# Editing a nanobody against ribonuclease VapC

Target, ribonuclease VapC from Pseudomonadota: MACLLDTDVLIHLRDGDTVIADKVAALDEAVLMSIVSRLELEGGVYREPAYAHVRRARLDAILAAVPTIAFDDEAAAAYGAIVASAGYSRRKLLDRMIAAQALVHRASLATTNGDDYGDVPGLRLLKW

Starting nanobody: EVQLVESGGGLVQAGGSLRLSCVASGIDFRLTAMAWYRQPPGNERDWVATIIFKRPAYADSVKGRFTVSRDNAKNTLYLQMNSLEPEDTATYYCWDFNSDIWGQGTLVTVSS

Folding the sequences together gives this model.
Amino acid sequence: MACLLDTDVLIHLRDGDTVIADKVAALDEAVLMSIVSRLELEGGVYREPAYAHVRRARLDAILAAVPTIAFDDEAAAAYGAIVASAGYSRRKLLDRMIAAQALVHRASLATTNGDDYGDVPGLRLLKW
Amino acid sequence: EVQLVESGGGLVQAGGSLRLSCVASGIDFRLTAMAWYRQPPGNERDWVATIIFKRPAYADSVKGRFTVSRDNAKNTLYLQMNSLEPEDTATYYCWDFNSDIWGQGTLVTVSS
Repeated sequence: MACLLDTDVLIHLRDGDTVIADKVAALDEAVLMSIVSRLELEGGVYREPAYAHVRRARLDAILAAVPTIAFDDEAAAAYGAIVASAGYSRRKLLDRMIAAQALVHRASLATTNGDDYGDVPGLRLLKW
Repeated sequence: EVQLVESGGGLVQAGGSLRLSCVASGIDFRLTAMAWYRQPPGNERDWVATIIFKRPAYADSVKGRFTVSRDNAKNTLYLQMNSLEPEDTATYYCWDFNSDIWGQGTLVTVSS
């Protein structure tokens, strides 16, 4: 069984949150991250120029240790199934893409915003 | 105040081994992510190995030869370097993720 880290968890890790780091370290299963989360983190490196160099180094350390999973055709089909079940919402696009990847990989999704995923059937949440 | 002090560098023949140490102070060592980097003479600083969330990761050039580990009781990060090659010649630095502090470095020279 694998665990997929949500973007908010990865942001906490980048920012040195020791409580979240302990929770990740306690996982016995494979730990993964989404290409969607990487996209958001790459953008976040440069959002505040004064912090770019430290955020780059921290993101690189995370990327070295946590494999990034691609968004493929199977994930796209799973996304469609979420929309069919829960109704269309442009606002939830990115969260639902991540949830779709968790479903395809039969992974739990670790997040600090578990309420955002309440409308995804079959999703296994680790609420942190 | 965070301080990182590397030691264990020296001159070694190709095929030999060395163990580098990085002693940390001023941080909660058990909860931090740390890394080893190296700077070959006249070149840029290159990533070598990271230990984060108790999980090691390695650059392709050192996989299978180098092992990163930590001893939380001694606040020490280690780099065990085996099967050394002349291309491993560099100043080796440790880096702390949370503080973004670097050590002063320790020189490793691998002779053929």

The site was largely helical and nonpolar, including target Leu13, Ala21, Val24, Ala61 and Ile62, with charges at Asp22 and Arg58. The nanobody engaged it mainly through CDR2 and CDR3. Numbering is sequential along each chain, not an antibody scheme, and residues are the binder's unless marked as the target's.

No experiment backs these structures or outcomes; all are predictions. A script chose each mutant's edits and applied them to the parent, the best design so far.

## Asn98 to Phe, Ser99 to Trp

Asn98 to Phe with Ser99 to Trp was flagged for a predicted affinity gain. Phe98 kept the backbone hydrogen bond to target Arg58 and added packing against target Gly16, Thr18 and Ala21, while position 99 made no lasting contact before or after. The added burial may have outweighed contacts lost by Phe53, Arg55 and Phe97, though neither edit was tested alone. Both were carried forward.

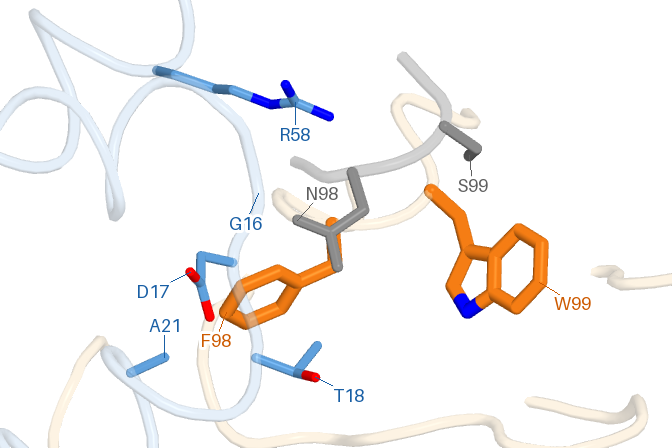
Asn98 to Phe and Ser99 to Trp (old side chains gray, new orange), with target Gly16, Thr18, Ala21 and Arg58 (blue). Here and below, any dashes link polar atoms that lie close in one sampled model; the description keeps to bonds found in a majority of the models.

## Arg30 to Thr, Phe53 to Trp, Ala57 to Lys

This mutant's modelled interaction lost much of the parent's strength, and no reliable pose emerged. Arg30 had formed a salt bridge with target Asp22, Phe53 had covered target Leu13, Ala21 and Val24, and Ala57 had met target Ala64. Losing the charge pair or crowding those nonpolar contacts could be responsible. The parent stayed.

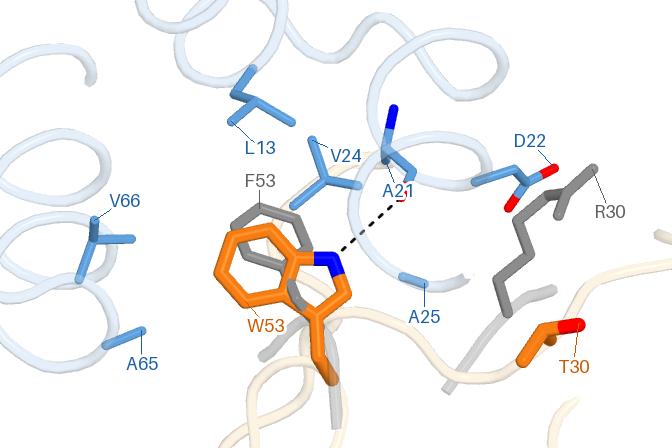
Phe53 to Trp and Arg30 to Thr, with target Leu13, Ala21, Asp22 and Val24.

## Ile52 to Met, Arg55 to Ile, Phe97 to Gln

Given these edits, the model expected greatly diminished binding, and they were dropped. Phe97 had sat among target Leu13, Arg58, Ala61 and Ile62, a mostly hydrophobic setting probably ill suited to an amide. Ile52 had touched target Ala65, and Arg55 had hydrogen-bonded to the backbone of target Glu29, which an isoleucine side chain cannot do.

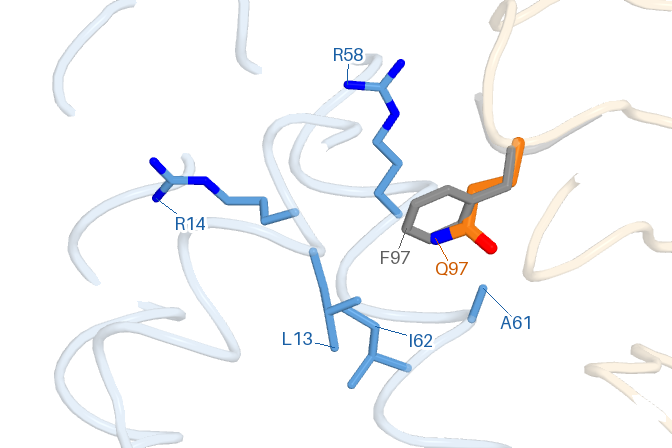
Phe97 to Gln, laid onto the parent's pose, with target Leu13, Arg58 and Ile62.

## Phe53 to Arg, Phe98 to His

The prediction flagged a large affinity loss for Phe53 to Arg with Phe98 to His. Both phenyl rings had rested against target Ala21 and its neighbors, where burying charged or polar groups was probably costly. The mutant could not be placed with confidence and was discarded.

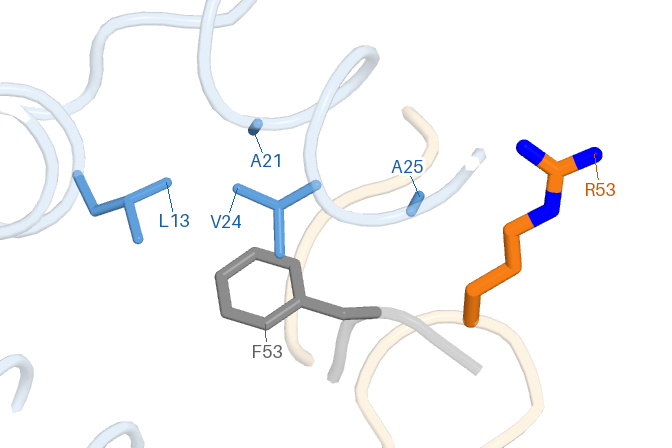
Phe53 to Arg, laid onto the parent's pose, with target Leu13, Ala21 and Val24.

## Phe53 to Ile, Asp100 to Glu

With Phe53 to Ile and Asp100 to Glu, the computed interaction fell far below the parent's. Isoleucine is still hydrophobic but may not span target Leu13, Ala21 and Val24 as the ring had. Glutamate lengthened an acid that had lain against target Val54, so either edit could have mattered. Neither was kept.

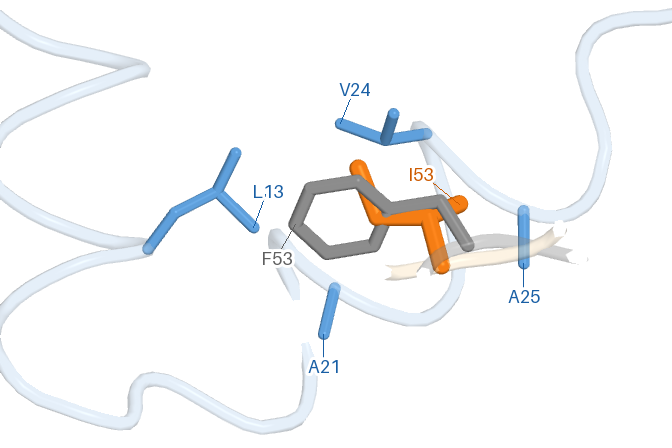
Phe53 to Ile, with target Leu13, Ala21, Val24 and Ala25.

## Phe98 to Leu, Asp100 to Glu

Given Phe98 to Leu and Asp100 to Glu, expected binding was much poorer, and the parent stood. Leucine lacks the flat face that had covered target Gly16, Thr18 and Ala21. Glu100 recurred from the previous mutant, however, and remained a possible cause.

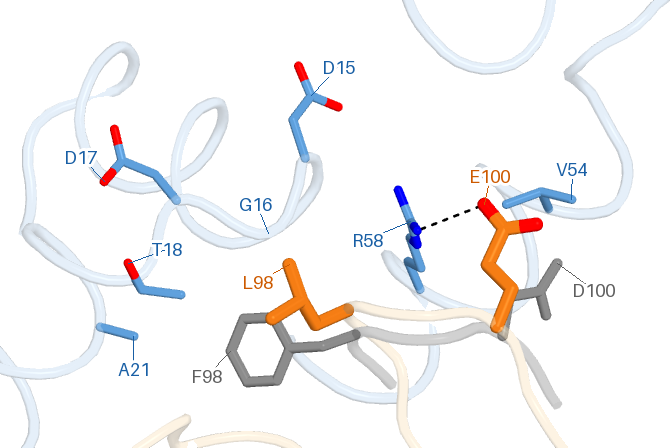
Phe98 to Leu and Asp100 to Glu, with target Gly16, Ala21, Val54 and Arg58.

## Phe98 to Val, Asp100 to Ile

This pair was flagged for a steep predicted affinity loss and set aside. Valine was probably too short to replace the ring at target Gly16 and Ala21. Isoleucine might seem a natural partner for target Val54, but no dependable pose showed whether they met.

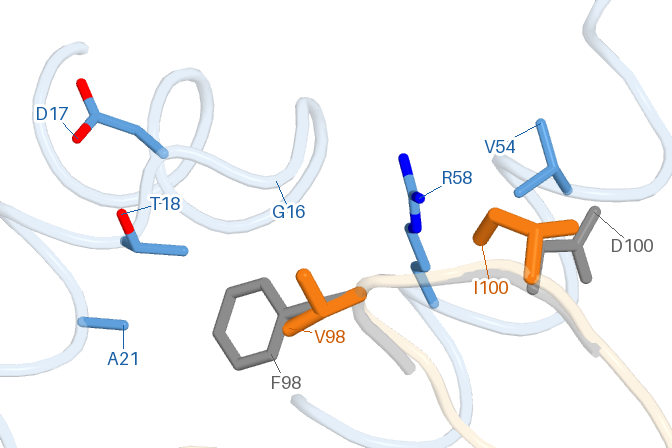
Phe98 to Val and Asp100 to Ile, overlaid on the parent's pose, with target Gly16, Ala21 and Val54.

## Trp95 to Gln, Phe97 to Ile

The modelled interaction weakened sharply with Trp95 to Gln and Phe97 to Ile. Trp95 had lain against target Ala57 and Arg58, and Phe97 had extended that cover to target Ala61 and Ile62. Smaller side chains plausibly left this helix underpacked. The parent was retained.

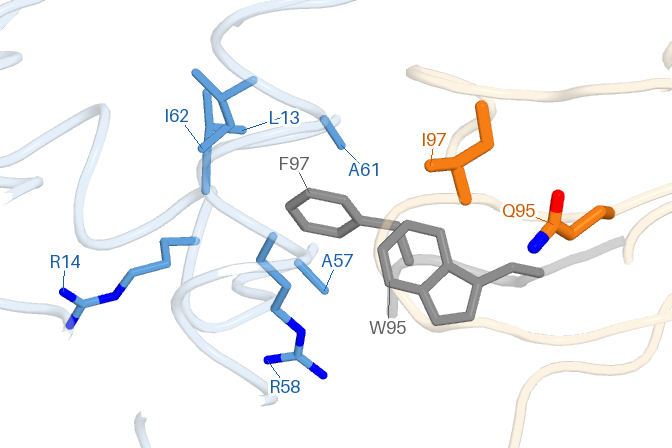
Phe97 to Ile and Trp95 to Gln, with target Ala57, Arg58, Ala61 and Ile62.

## Arg55 to Asn, Phe98 to Val

Given Arg55 to Asn and Phe98 to Val, the model expected far weaker binding. Arg55 had reached target Glu29 and Val31, and Phe98 target Gly16, Thr18 and Ala21. Both replacements were shorter and may have missed those partners. Neither went forward.

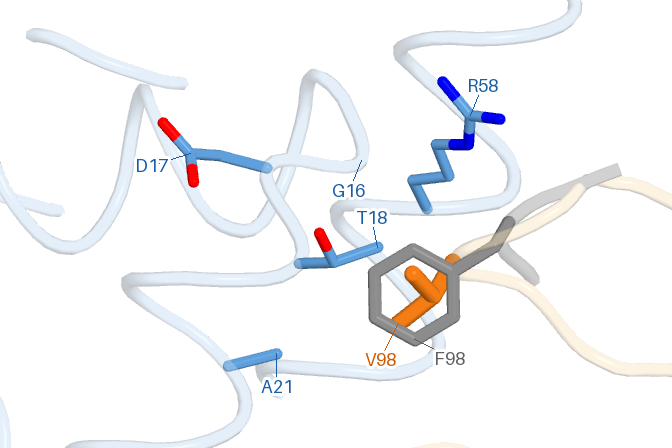
Phe98 to Val, with target Gly16, Thr18 and Ala21.

## Ile52 to Gln, Phe97 to Leu

A large predicted affinity loss was flagged for Ile52 to Gln with Phe97 to Leu. Glutamine brought polarity to a position facing target Ala65, while leucine may have underfilled the space between target Leu13 and Ile62. The parent stayed.

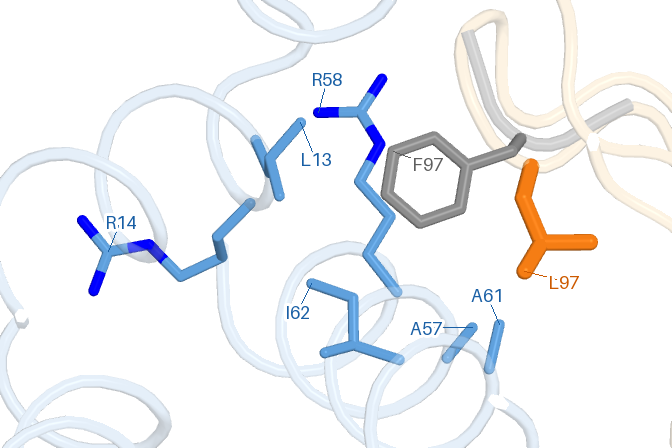
Phe97 to Leu, overlaid on the parent's pose, with target Leu13, Ala61 and Ile62.

## Asp28 to Asn, Arg55 to Thr, Phe98 to Leu

This mutant's predicted interaction was far weaker than the parent's, and it was dropped. Asp28 had made no stable contact, whereas Arg55 had bonded to the backbone of target Glu29. A second loss involving Leu98 suggested that hydrophobicity alone was insufficient beside target Gly16 and Ala21.

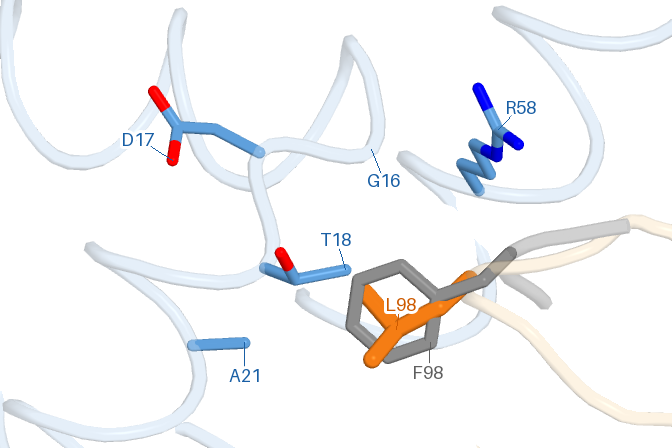
Phe98 to Leu, with target Gly16, Thr18, Ala21 and Arg58.

## Arg55 to Leu, Phe98 to Arg

Given Arg55 to Leu and Phe98 to Arg, expected binding fell steeply. Leucine's side chain could not hydrogen-bond to target Glu29, and Arg98 put positive charge at a position next to target Arg58, possibly adding repulsion to lost packing. Both edits were discarded.

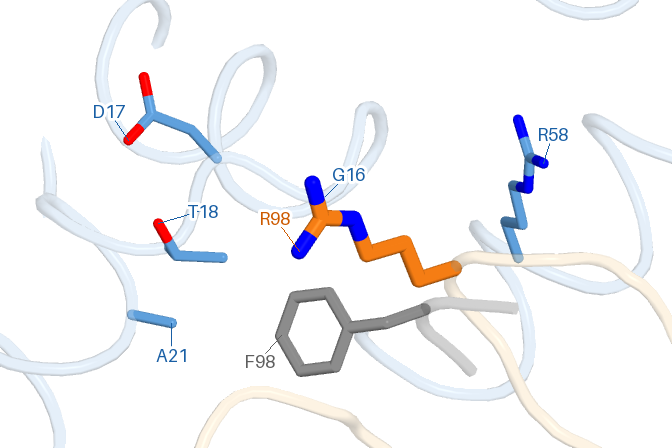
Phe98 to Arg, with target Gly16, Asp17, Ala21 and Arg58.

## Lys54 to Leu, Phe97 to Met

Lys54 to Leu with Phe97 to Met drew a flag for much lower predicted affinity. Lys54 had only grazed target Ala25, so the likelier cause was trading a rigid ring for a flexible chain against target Leu13, Ala61 and Ile62. The parent stood.

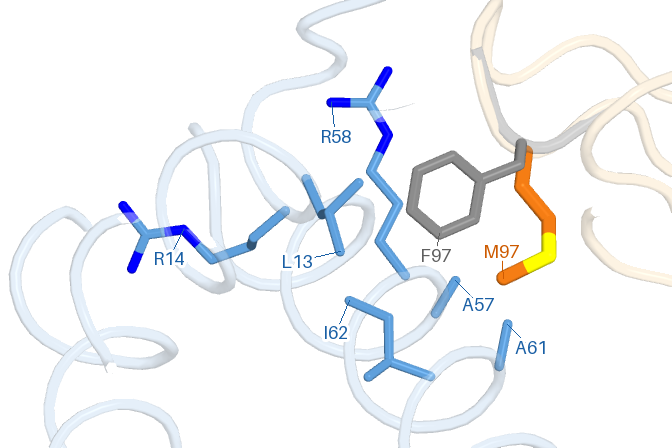
Phe97 to Met, laid onto the parent's pose, with target Leu13, Ala61 and Ile62.

## Arg55 to Ser, Phe97 to Leu, Asp100 to Trp

The computed interaction lost considerable strength with these edits, and none was kept. They shortened the side chain reaching target Glu29, removed the ring against target Ile62 and added bulk beside target Val54. With no trustworthy pose, their effects could not be separated.

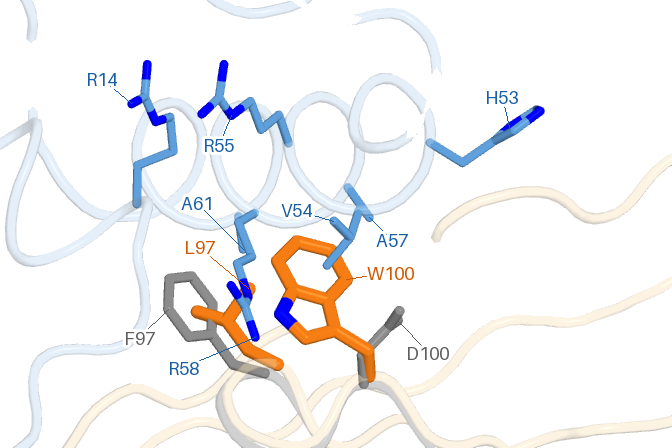
Phe97 to Leu and Asp100 to Trp, overlaid on the parent's pose, with target Val54, Arg58 and Ala61.

## Arg30 to Gln, Arg55 to Tyr, Phe98 to Gln

Given this combination, the model expected severely diminished binding, leaving the parent in place. Neutral Gln30 could not preserve the salt bridge to target Asp22, and Gln98 probably matched target Ala21 poorly. Tyr55 also replaced the arginine that had reached target Glu29 and Val31.

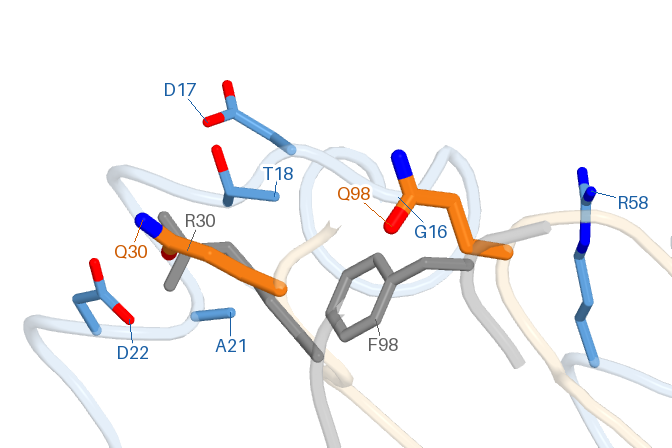
Phe98 to Gln and Arg30 to Gln, with target Gly16, Ala21 and Asp22.

## Phe53 to Ala, Lys54 to Tyr, Arg55 to Asp

These adjacent edits were flagged for a major predicted affinity loss and dropped. Alanine removed the ring covering target Leu13, Ala21 and Val24, likely leaving a gap. Asp55 reversed a charge near target Glu29, while Tyr54 replaced a lysine that had merely brushed target Ala25.

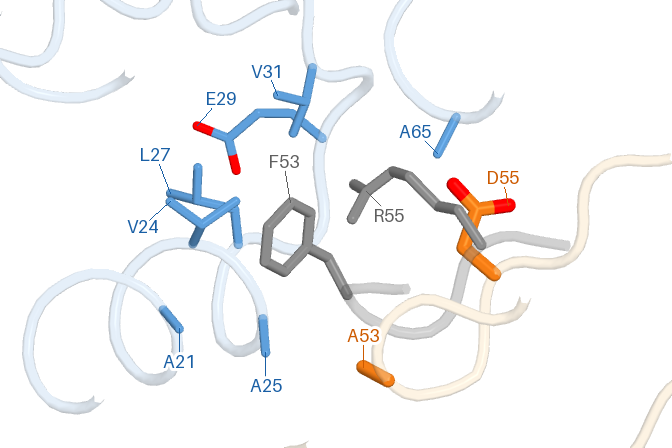
Phe53 to Ala and Arg55 to Asp, laid onto the parent's pose, with target Ala21, Val24, Glu29 and Val31.

## Thr32 to Tyr, Ile52 to Phe, Trp99 to Ser

This mutant's modelled interaction gained greatly in strength over the parent's. Thr32 had made no consistent contact, but Tyr32 lay against target Ala21, Asp22 and Ala25 and hydrogen-bonded to that aspartate. Tyrosine plausibly suited this helix because its ring can cover alanines while its hydroxyl pairs with an acid. Ile52 had met only target Ala65, whereas Phe52 also reached target Ile62 and Val66.

Restored Ser99 just skimmed target Arg58, suggesting that the tryptophan had been dispensable. Nearby, Phe53 regained target Ala25, and Phe98 exchanged target Thr18 for target Leu13. No edit could be credited alone, and all three entered the new parent.

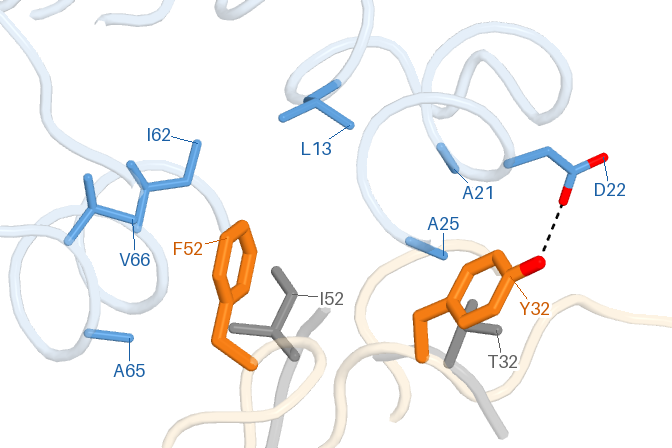
Ile52 to Phe and Thr32 to Tyr, with target Ala21, Asp22, Ala25, Ile62, Ala65 and Val66.

## Trp95 to Phe, Phe98 to Tyr

Given Trp95 to Phe and Phe98 to Tyr, expected binding dropped far below the new parent's. Both positions stayed aromatic, yet no convincing pose emerged. Phe95 may have covered less of target Ala57, Arg58 and Ala61, or the Tyr98 hydroxyl may have fitted poorly near target Leu13, Gly16 and Ala21. Neither was kept.

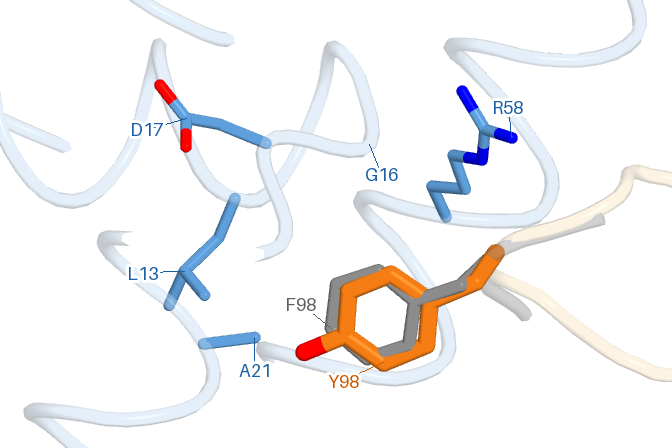
Phe98 to Tyr, overlaid on the parent's pose, with target Leu13, Gly16 and Ala21.

## Thr50 to Leu, Arg55 to Thr

Thr50 to Leu with Arg55 to Thr was flagged for a predicted affinity gain. Leu50 settled against target Ala61, which threonine had hardly reached, while Trp95 lost its contact there. Thr55 touched target Ala65, as Arg55 had in this parent. Better nonpolar packing at position 50 was a plausible but unisolated cause, and the earlier loss involving Thr55 may have reflected its companion edits or different parent. Both edits were kept.

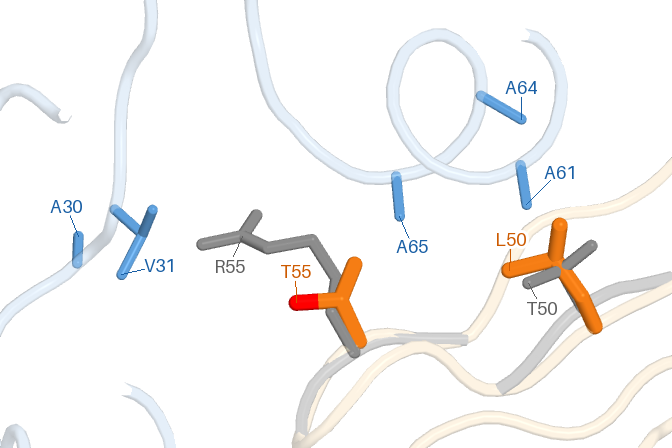
Arg55 to Thr and Thr50 to Leu, with target Ala61, Ala64 and Ala65.

## The resulting design

The last mutant was the best overall, with far stronger predicted binding than the start and a confidently modelled interface. It carried Thr32 to Tyr, Thr50 to Leu, Ile52 to Phe, Arg55 to Thr and Asn98 to Phe.

Final nanobody: EVQLVESGGGLVQAGGSLRLSCVASGIDFRLYAMAWYRQPPGNERDWVALIFFKTPAYADSVKGRFTVSRDNAKNTLYLQMNSLEPEDTATYYCWDFFSDIWGQGTLVTVSS

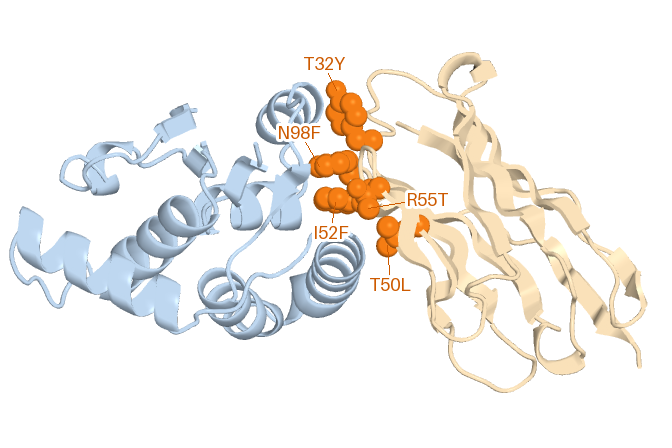
The final complex, with the target pale blue, the binder pale orange and side chains that differ from the start as orange spheres.

## What VapC wants from a binder

The predictions favored an aromatic core: Phe53 on target Ala21, Val24 and Ala25, Trp95 on target Ala57 and Arg58, and Phe97 and Phe98 against target Leu13, both with backbone hydrogen bonds to target Arg58. They also favored designs extending this core with larger hydrophobic side chains, Phe52 toward target Ile62 and Val66 and Leu50 on target Ala61. Target Asp22 had polar partners in Arg30 and Tyr32. Positions 55 and 99 could be small and polar.

The predictions argued against replacing Phe53, Trp95, Phe97 or Phe98. Every mutant that did so fared far worse, whether the substitute was polar, charged, aliphatic or another aromatic. Those edits always had companions, so the lesson is an inference: keep these rings and add packing around them.